The target was a tail fiber assembly protein from Erwinia.

Target sequence: MSYLYSMKTRGFYPAGEEEQQPYSDAGTLPDDLQAISDEDYTAFFNPPDGYYGVFDETGPHLEKVPEPDHTDENLQTAQDEYDSASEHITALQQRMDDDDYDDTNTEESVKALKATWTTYRKALRAYISSADGTKSLPAAPDA

Starting minibinder sequence: LEEFLEALREAVRELFREILEEIRENPRKYGTFPVRPGDPPIDDGDPDAALAFGIRRYFRSPNPYVLRYIRFRLRRLFRRFFR

Folding the sequences together gives this model.
């Protein structure tokens, strides 16, 4: 079976009129269909090891699978954790401002927990300032 | 509990929409996962069906960035709900 592709939908379609009928009936058959060889179609969906299909502004082709990299994710995580730590610290400070203590949240435990979160946030600030996502993230307080 | 679970479900649906958009906008980073001939047509009137179909394909990708990105986004979402 021969195949076509559409830049508008970034998708593949059968070339035969009979095989196209379900797409025409559904109103999903694009008007910009272009030819692709059977070899290129097969390779896109069954790429050699180390490759994957990319369908961009130049059309469908293969690219090499990139090496894994955690750097951006680590920096994003550090920022998220910094914001979360800030929320914890603010909530604990509000308890202290209001003398809002009970059997579970004693004045001593609230102050200690705030100090713990403050230490963590300082480590996160240093991590973010270093901009070096290859380093291990600071350990979060045990929740 | 029922209100918490409904909020979580809606947040997951919205997250998957965001993930699909990010992947679609960055084909060189993640690869492309087009509809194959023989796949059912995507019903534009049912965005949840389109979402489920689209996400299911990405879990089988050989590109390690796809699965890492999805796991990263899910971890961030669950942290928000279980902080």
């Amino acid at each position: 079976m021969s195949y076509l592709y559409s830049m508008k939908t970034r998708g593949f379609y059968p070339a035969g009129e009979e095989e196209q009928q379900p797409y025409s009936d559904a109103g999903t058959l694009p008007d910009d269909l272009q030819a692709i060889s059977d070899e290129d179609y097969t390779a896109f969906f069954n790429p050699p090891d180390g490759y994957y299909g990319v369908f961009d502004e130049t059309g469908p082709h293969l690219e090499k699978v990139p090496e894994p990299d955690h750097t951006d994710e680590n920096l994003q995580t550090a920022q998220d954790e910094y914001d979360s730590a800030s929320e914890h610290i603010t909530a604990l400070q509000q308890r202290m401002d209001d003398d809002d203590y009970d059997d579970t949240n004693t004045e001593e435990s609230v102050k200690a927990l705030k100090a713990t979160w403050t230490t963590y946030r300082k480590a996160l600030r240093a991590y973010i300032s270093s901009a070096d996502g290859t380093k291990s993230l600071p350990a979060a307080p045990d929740a | 509990l029922e209100e918490f679970l409904e909020a979580l479900r809606e947040a997951v649906r919205e997250l998957f929409r965001e993930i699909l958009e990010e992947i679609r906008e960055n084909p060189r980073k993640y690869g492309t996962f087009p509809v194959r001939p023989g796949d059912p047509p995507i019903d534009d009137g049912d965005p949840d069906a389109a979402l489920a179909f689209g996400i299911r394909r990405y879990f089988r990708s050989p590109n390690p960035y796809v699965l890492r990105y999805i796991r990263f986004r899910l971890r961030r979402l669950f942290r928000r709900f279980f902080r």

All structures and binding changes came from a model's prediction of each variant's interface, not from measurement.

The first mutant carried K29→F, in a binder loop where the lysine only grazed target Y52 and P66. It was predicted to impair binding, and the starting design remained the incumbent. The model could not place the mutant reliably. Such marginal contacts did not explain the loss, though a phenyl ring may have been a poor fit for an exposed loop.

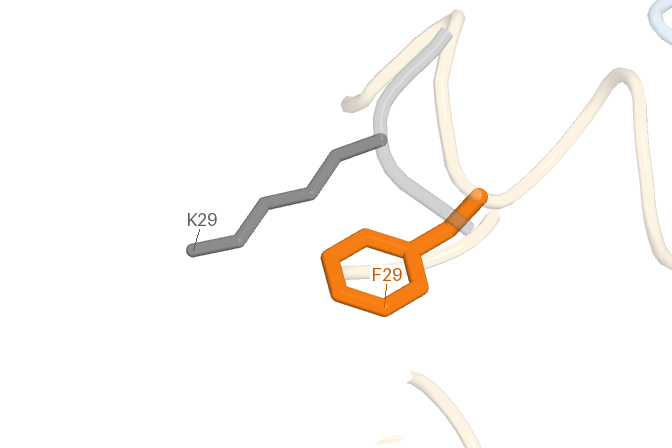
K29→F laid onto the earlier design's pose, with the old side chain gray, the new one orange and no target residue (otherwise blue) near enough to draw. Throughout, dashed lines are the polar contacts of just the one model drawn; some don't hold up in repeat predictions, and the text doesn't count them.

F33→I changed a residue in the same loop that had no consistent contact with the target. The substitution was predicted to be deleterious and was dropped. No dependable binding mode emerged, perhaps because the ring had helped to shape the loop in this version of the binder.

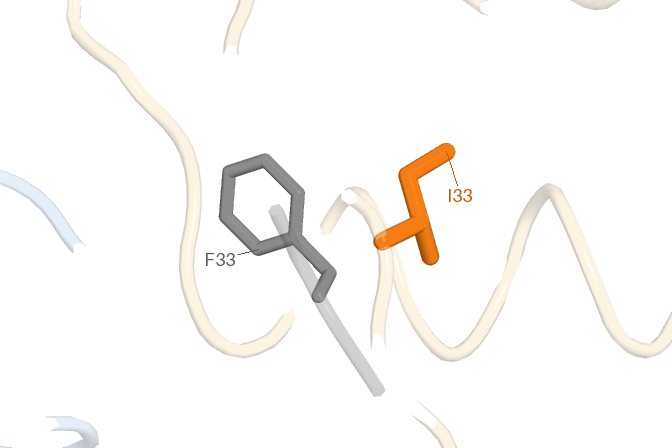
F33→I, with no target residue close enough to be drawn.

P37→W replaced a loop proline nestled against target Y3, F12, Y13 and P14. The mutant was expected to be a weaker binder and was not kept. Its placement was uncertain. A compact proline probably fitted this aromatic patch better than a bulky indole, while also stiffening the loop.

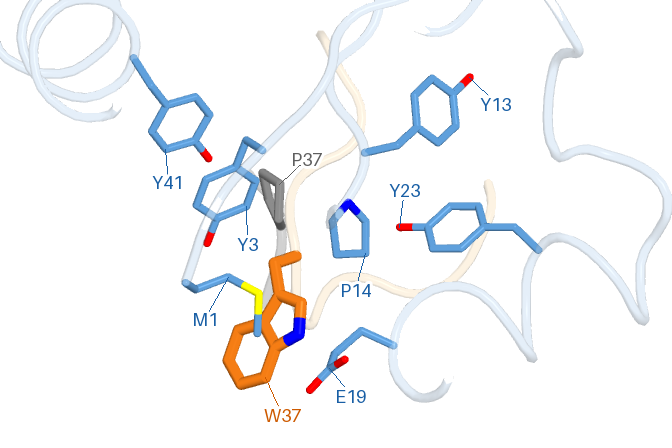
P37→W among target residues including Y3, Y13, P14 and Y41.

Y30→R + R68→Q altered a loop tyrosine that brushed target Y52 and an arginine in helix 3. That arginine had packed against and hydrogen-bonded to target H70, and formed a salt bridge with E73. The pair was predicted to be damaging, so the incumbent stood. The complex could not be modelled with confidence. Glutamine could not have kept the salt bridge, but either substitution may have been responsible.

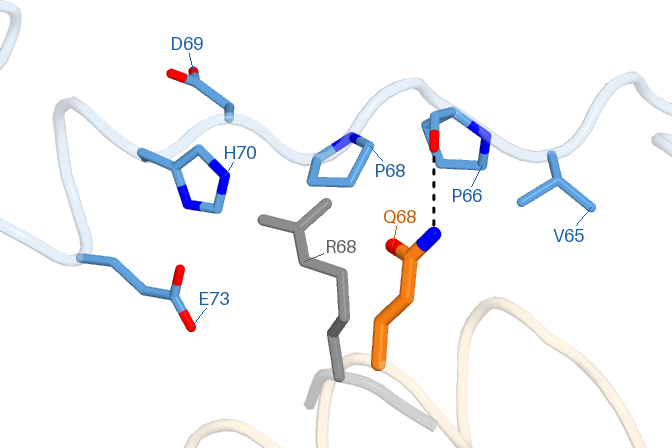
R68→Q near target P68, D69, H70 and E73.

Y65→K fell near the start of helix 3, where the tyrosine lay along target P66, E67 and P68 and hydrogen-bonded to the backbone of E67 and D69. Lysine was predicted to impair binding and was discarded. No reliable pose was found; the substitution presumably gave up the ring's contacts without offering anything in return.

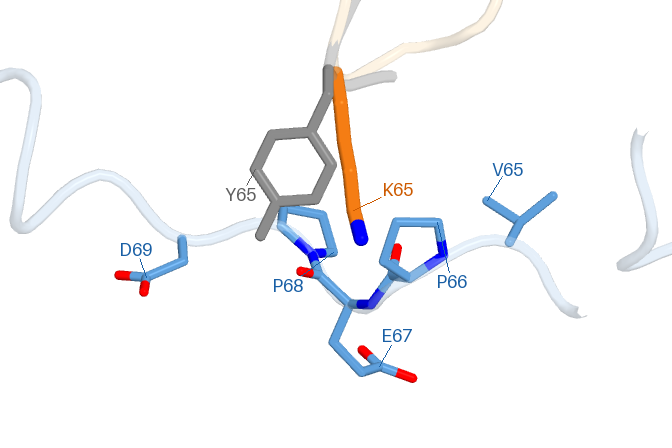
Y65→K laid onto the earlier design's pose, beside target V65 through D69.

Y65→E replaced the same tyrosine, with its packing and backbone hydrogen bonds along target P66 to D69. This was predicted to improve binding, and the mutant became the incumbent. Glutamate retained only the packing against target P68, so the contacts did not account for the gain. One possibility was that a negative charge stabilized the amino-terminal end of the helix, where lysine's positive charge would have been unfavorable.

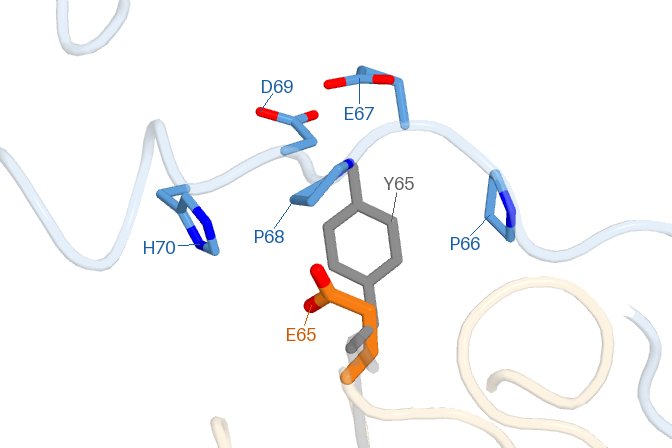
Y65→E beside target P66 through H70.

R68→Y + R75→H exchanged two arginines in helix 3. The first engaged target H70 and E73, while the second had no lasting partner. Together they were predicted to be beneficial, and both were carried forward. Binder Y68 rested against target H70 and E73 without the old hydrogen bond or salt bridge, and binder E65 gained a hydrogen bond to H70. H75 made no regular contact, which suggested that the tyrosine mattered more, although neither substitution was made alone.

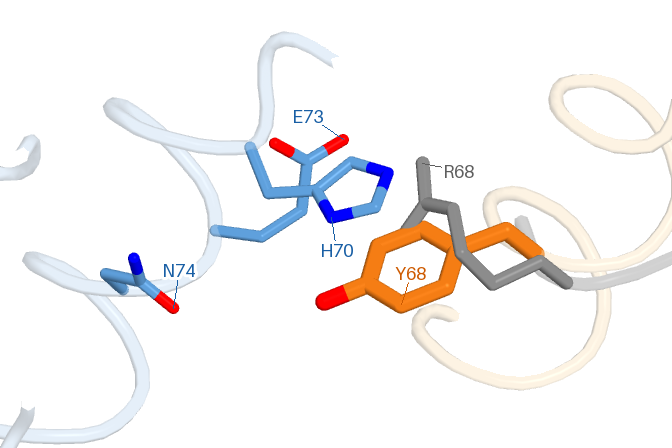
R68→Y with target H70, E73 and N74.

R36→Q changed a loop arginine that leaned on target F45. The substitution was predicted to be neutral, and the incumbent kept its arginine. Glutamine leaned on the same ring, suggesting that this contact relied on the side chain's methylene groups more than on its charge.

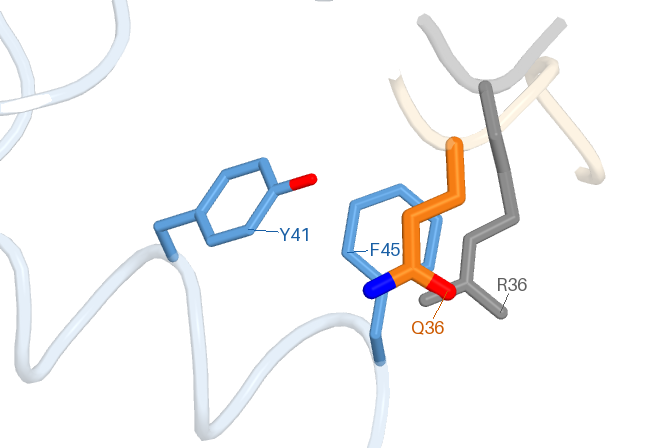
R36→Q with target Y41 and F45.

Y68→F removed the hydroxyl from the helix 3 tyrosine lying against target H70 and E73. A weaker binder was expected, and tyrosine stayed. Phenylalanine touched the same residues, so the contacts left the difference unexplained. The hydroxyl may have suited these polar surroundings better than a bare ring did.

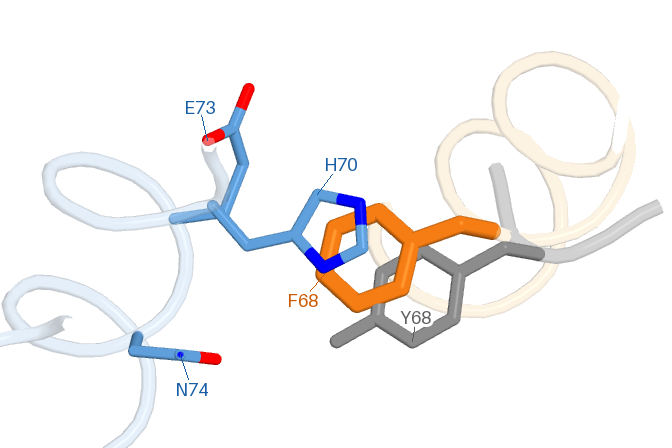
Y68→F with target H70, E73 and N74.

R57→K + N63→Y + R76→E + R83→Q spanned much of the interface. Binder R57, in helix 2, touched target F45, and loop residue N63 touched target Y52. In helix 3, R76 packed against and hydrogen-bonded to target Q76 and paired with D80, while the binder's terminal R83 formed a salt bridge with target E87. The combination was predicted to be severely damaging and was rejected. It yielded no trustworthy pose. Repulsion between the new glutamate and target D80 was a plausible cause, but could not be separated from the other changes.

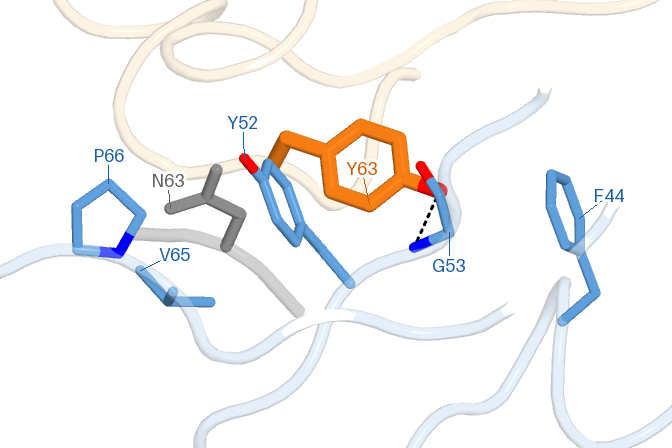
N63→Y with target F44, Y52, G53, V65 and P66.

F33→I + A50→Q + G54→A + L67→R involved one loop position, two in helix 2 and one in helix 3, none in steady contact with the target. The set was predicted to be advantageous, and all four entered the incumbent. The new residues also stayed off the target, but contacts shifted elsewhere. Binder P27 met target D56, binder R28 met target E63, and binder E65 hydrogen-bonded to the backbone of target D69, while binder P62 left target P47. The benefit was probably indirect, with alanine perhaps steadying helix 2, though no single substitution could be credited. F33→I had been unfavorable alone in the starting design, so its effect was either outweighed or dependent on context.

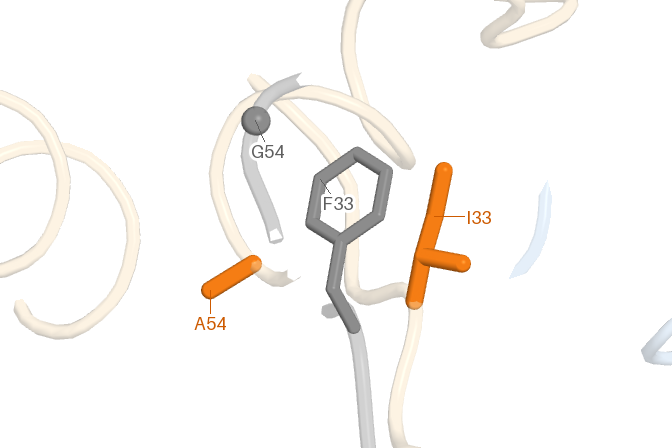
F33→I and G54→A, with no target residue close enough to be drawn.

Y68→F was then made in this new incumbent, where the tyrosine still lay against target H70 and E73. It was again predicted to be deleterious and was not retained. The ring kept its partners, but binder R28 lost its packing against target E63, and binder E65 lost its bond to the backbone of target D69. The same result in two backgrounds strengthened the inference that the hydroxyl helped to seat the binder.

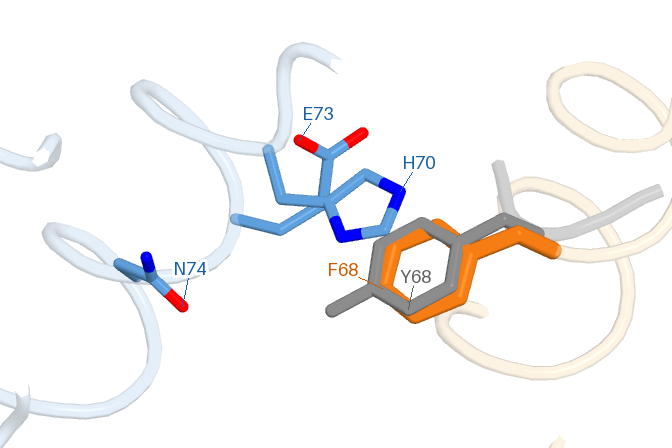
Y68→F beside target H70, E73 and N74.

G31→A + R36→I + R76→K + R79→Y combined loop and helix 3 substitutions. In the loop, G31 skimmed target Y52, G53 and V54, and R36 rested on target F45. In the helix, R76 touched target Q76 and formed a salt bridge with D80, while R79 formed one with target E81. The mutant was expected to be a much weaker binder and was set aside. Its position on the target was unresolved. Losing the charge at 79 or the glycine's backbone freedom could each have contributed.

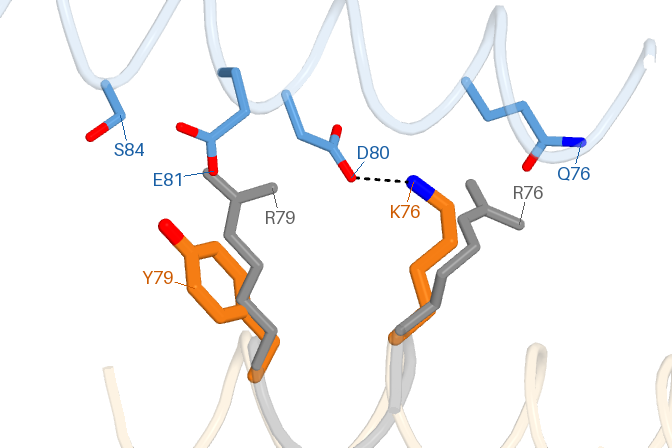
R79→Y and R76→K with target Q76, D80, E81 and S84.

P27→L + R83→K changed a loop proline lying against target D56 and the terminal arginine, which by then had no stable partner. The pair was predicted to impair binding greatly, leaving the incumbent in place. No convincing complex was obtained. Loss of the proline's backbone restraint seemed a likelier cause than the conservative terminal change, but neither was isolated.

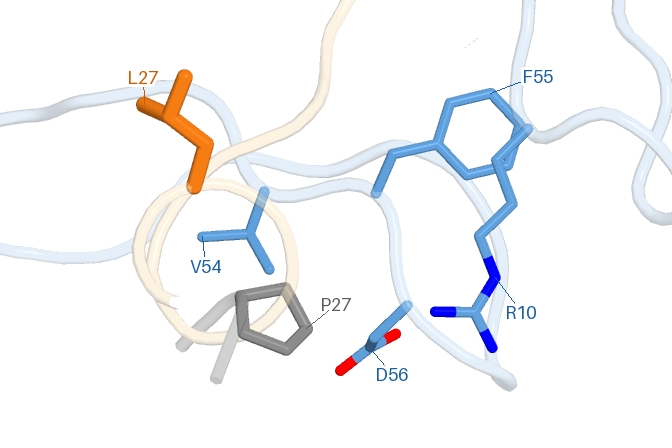
P27→L laid onto the earlier design's pose, with target R10, V54, F55 and D56.

T32→Q replaced a loop threonine that ran along a target strand. It had made a backbone-to-backbone hydrogen bond with target G53, packed against V54 and F55, and hydrogen-bonded to the F55 backbone. This single substitution was predicted to be strongly deleterious and was dropped. Glutamine only grazed target R10 and G53. Binder R28 lost its packing against target E63, and a new backbone hydrogen bond between binder V35 and target F12 did not compensate. Threonine's short, branched side chain probably supplied both a hydroxyl and a packing surface close to the strand, which the longer glutamine could not do.

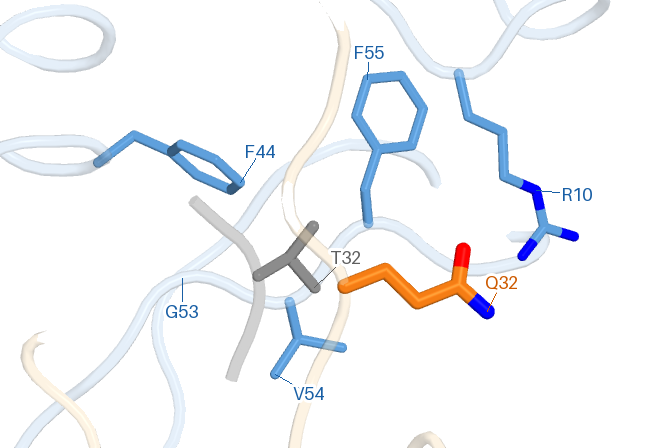
T32→Q with target R10, F44, G53, V54 and F55.

P34→A changed a loop proline seated among target F12, F44 and F45. Alanine was predicted to be damaging, so proline was kept. The smaller residue still reached F12 and F44 but no longer F45, and binder V35 gained a backbone hydrogen bond with target F12. Proline likely filled this aromatic cluster more completely and held the loop more rigidly.

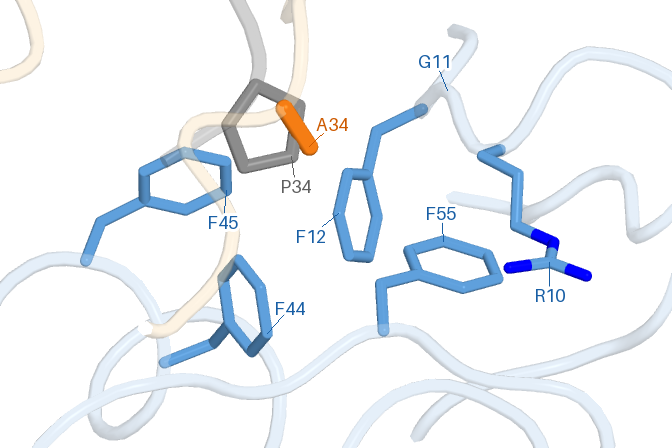
P34→A among target residues including F12, F44 and F45.

P62→F + N63→M + Y68→Q + R79→H altered two loop residues touching target Y52, the helix 3 tyrosine against target H70 and E73, and the arginine paired with target E81. A far weaker binder was expected, and none of the substitutions was adopted. The model found no dependable placement. Crowding near target Y52, loss of the tyrosine ring and loss of the salt bridge were all possible causes.

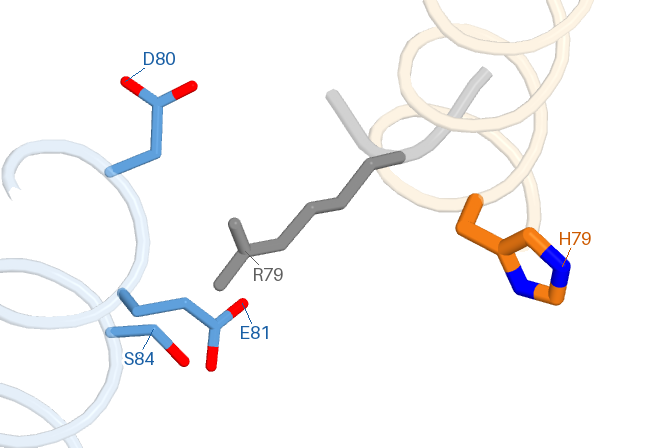
R79→H laid onto the earlier design's pose, with target D80, E81 and S84.

The best design overall carried F33→I + A50→Q + G54→A + Y65→E + L67→R + R68→Y + R75→H. It was predicted to bind far better than the starting design, with a confidently modelled interface.

Final sequence: LEEFLEALREAVRELFREILEEIRENPRKYGTIPVRPGDPPIDDGDPDAQLAFAIRRYFRSPNPEVRYYIRFRLHRLFRRFFR

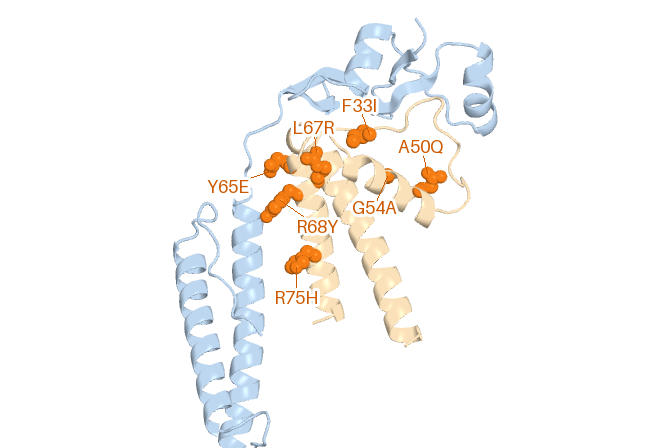
The whole final complex, with the target pale blue, the binder pale orange and the side chains that differ from the start as orange spheres.

The predictions favored a binder that met this target with a closely fitted loop and a largely polar helix face. In the loop, they favored threonine at 32 against target G53 to F55, and prolines at 34 and 37 against the aromatic surface around target F12. Glutamine at 32, alanine at 34 and tryptophan at 37 were each changes to avoid, as was phenylalanine at 29, whereas position 36 accepted arginine or glutamine. Binder P27, R28, P62 and N63 added contacts around target Y52, D56 and E63, though none was varied alone.

On helix 3, the predictions preferred glutamate at 65 to tyrosine or lysine, and tyrosine at 68 to phenylalanine, with both positions beside target H70. Binder P64 and F72 supplied packing that was never probed. Arginines at 76 and 79 complemented target D80 and E81, and every mutant that disturbed them was predicted to bind far more weakly. Those mutants all carried other substitutions, so keeping both arginines was the cautious choice rather than an established requirement.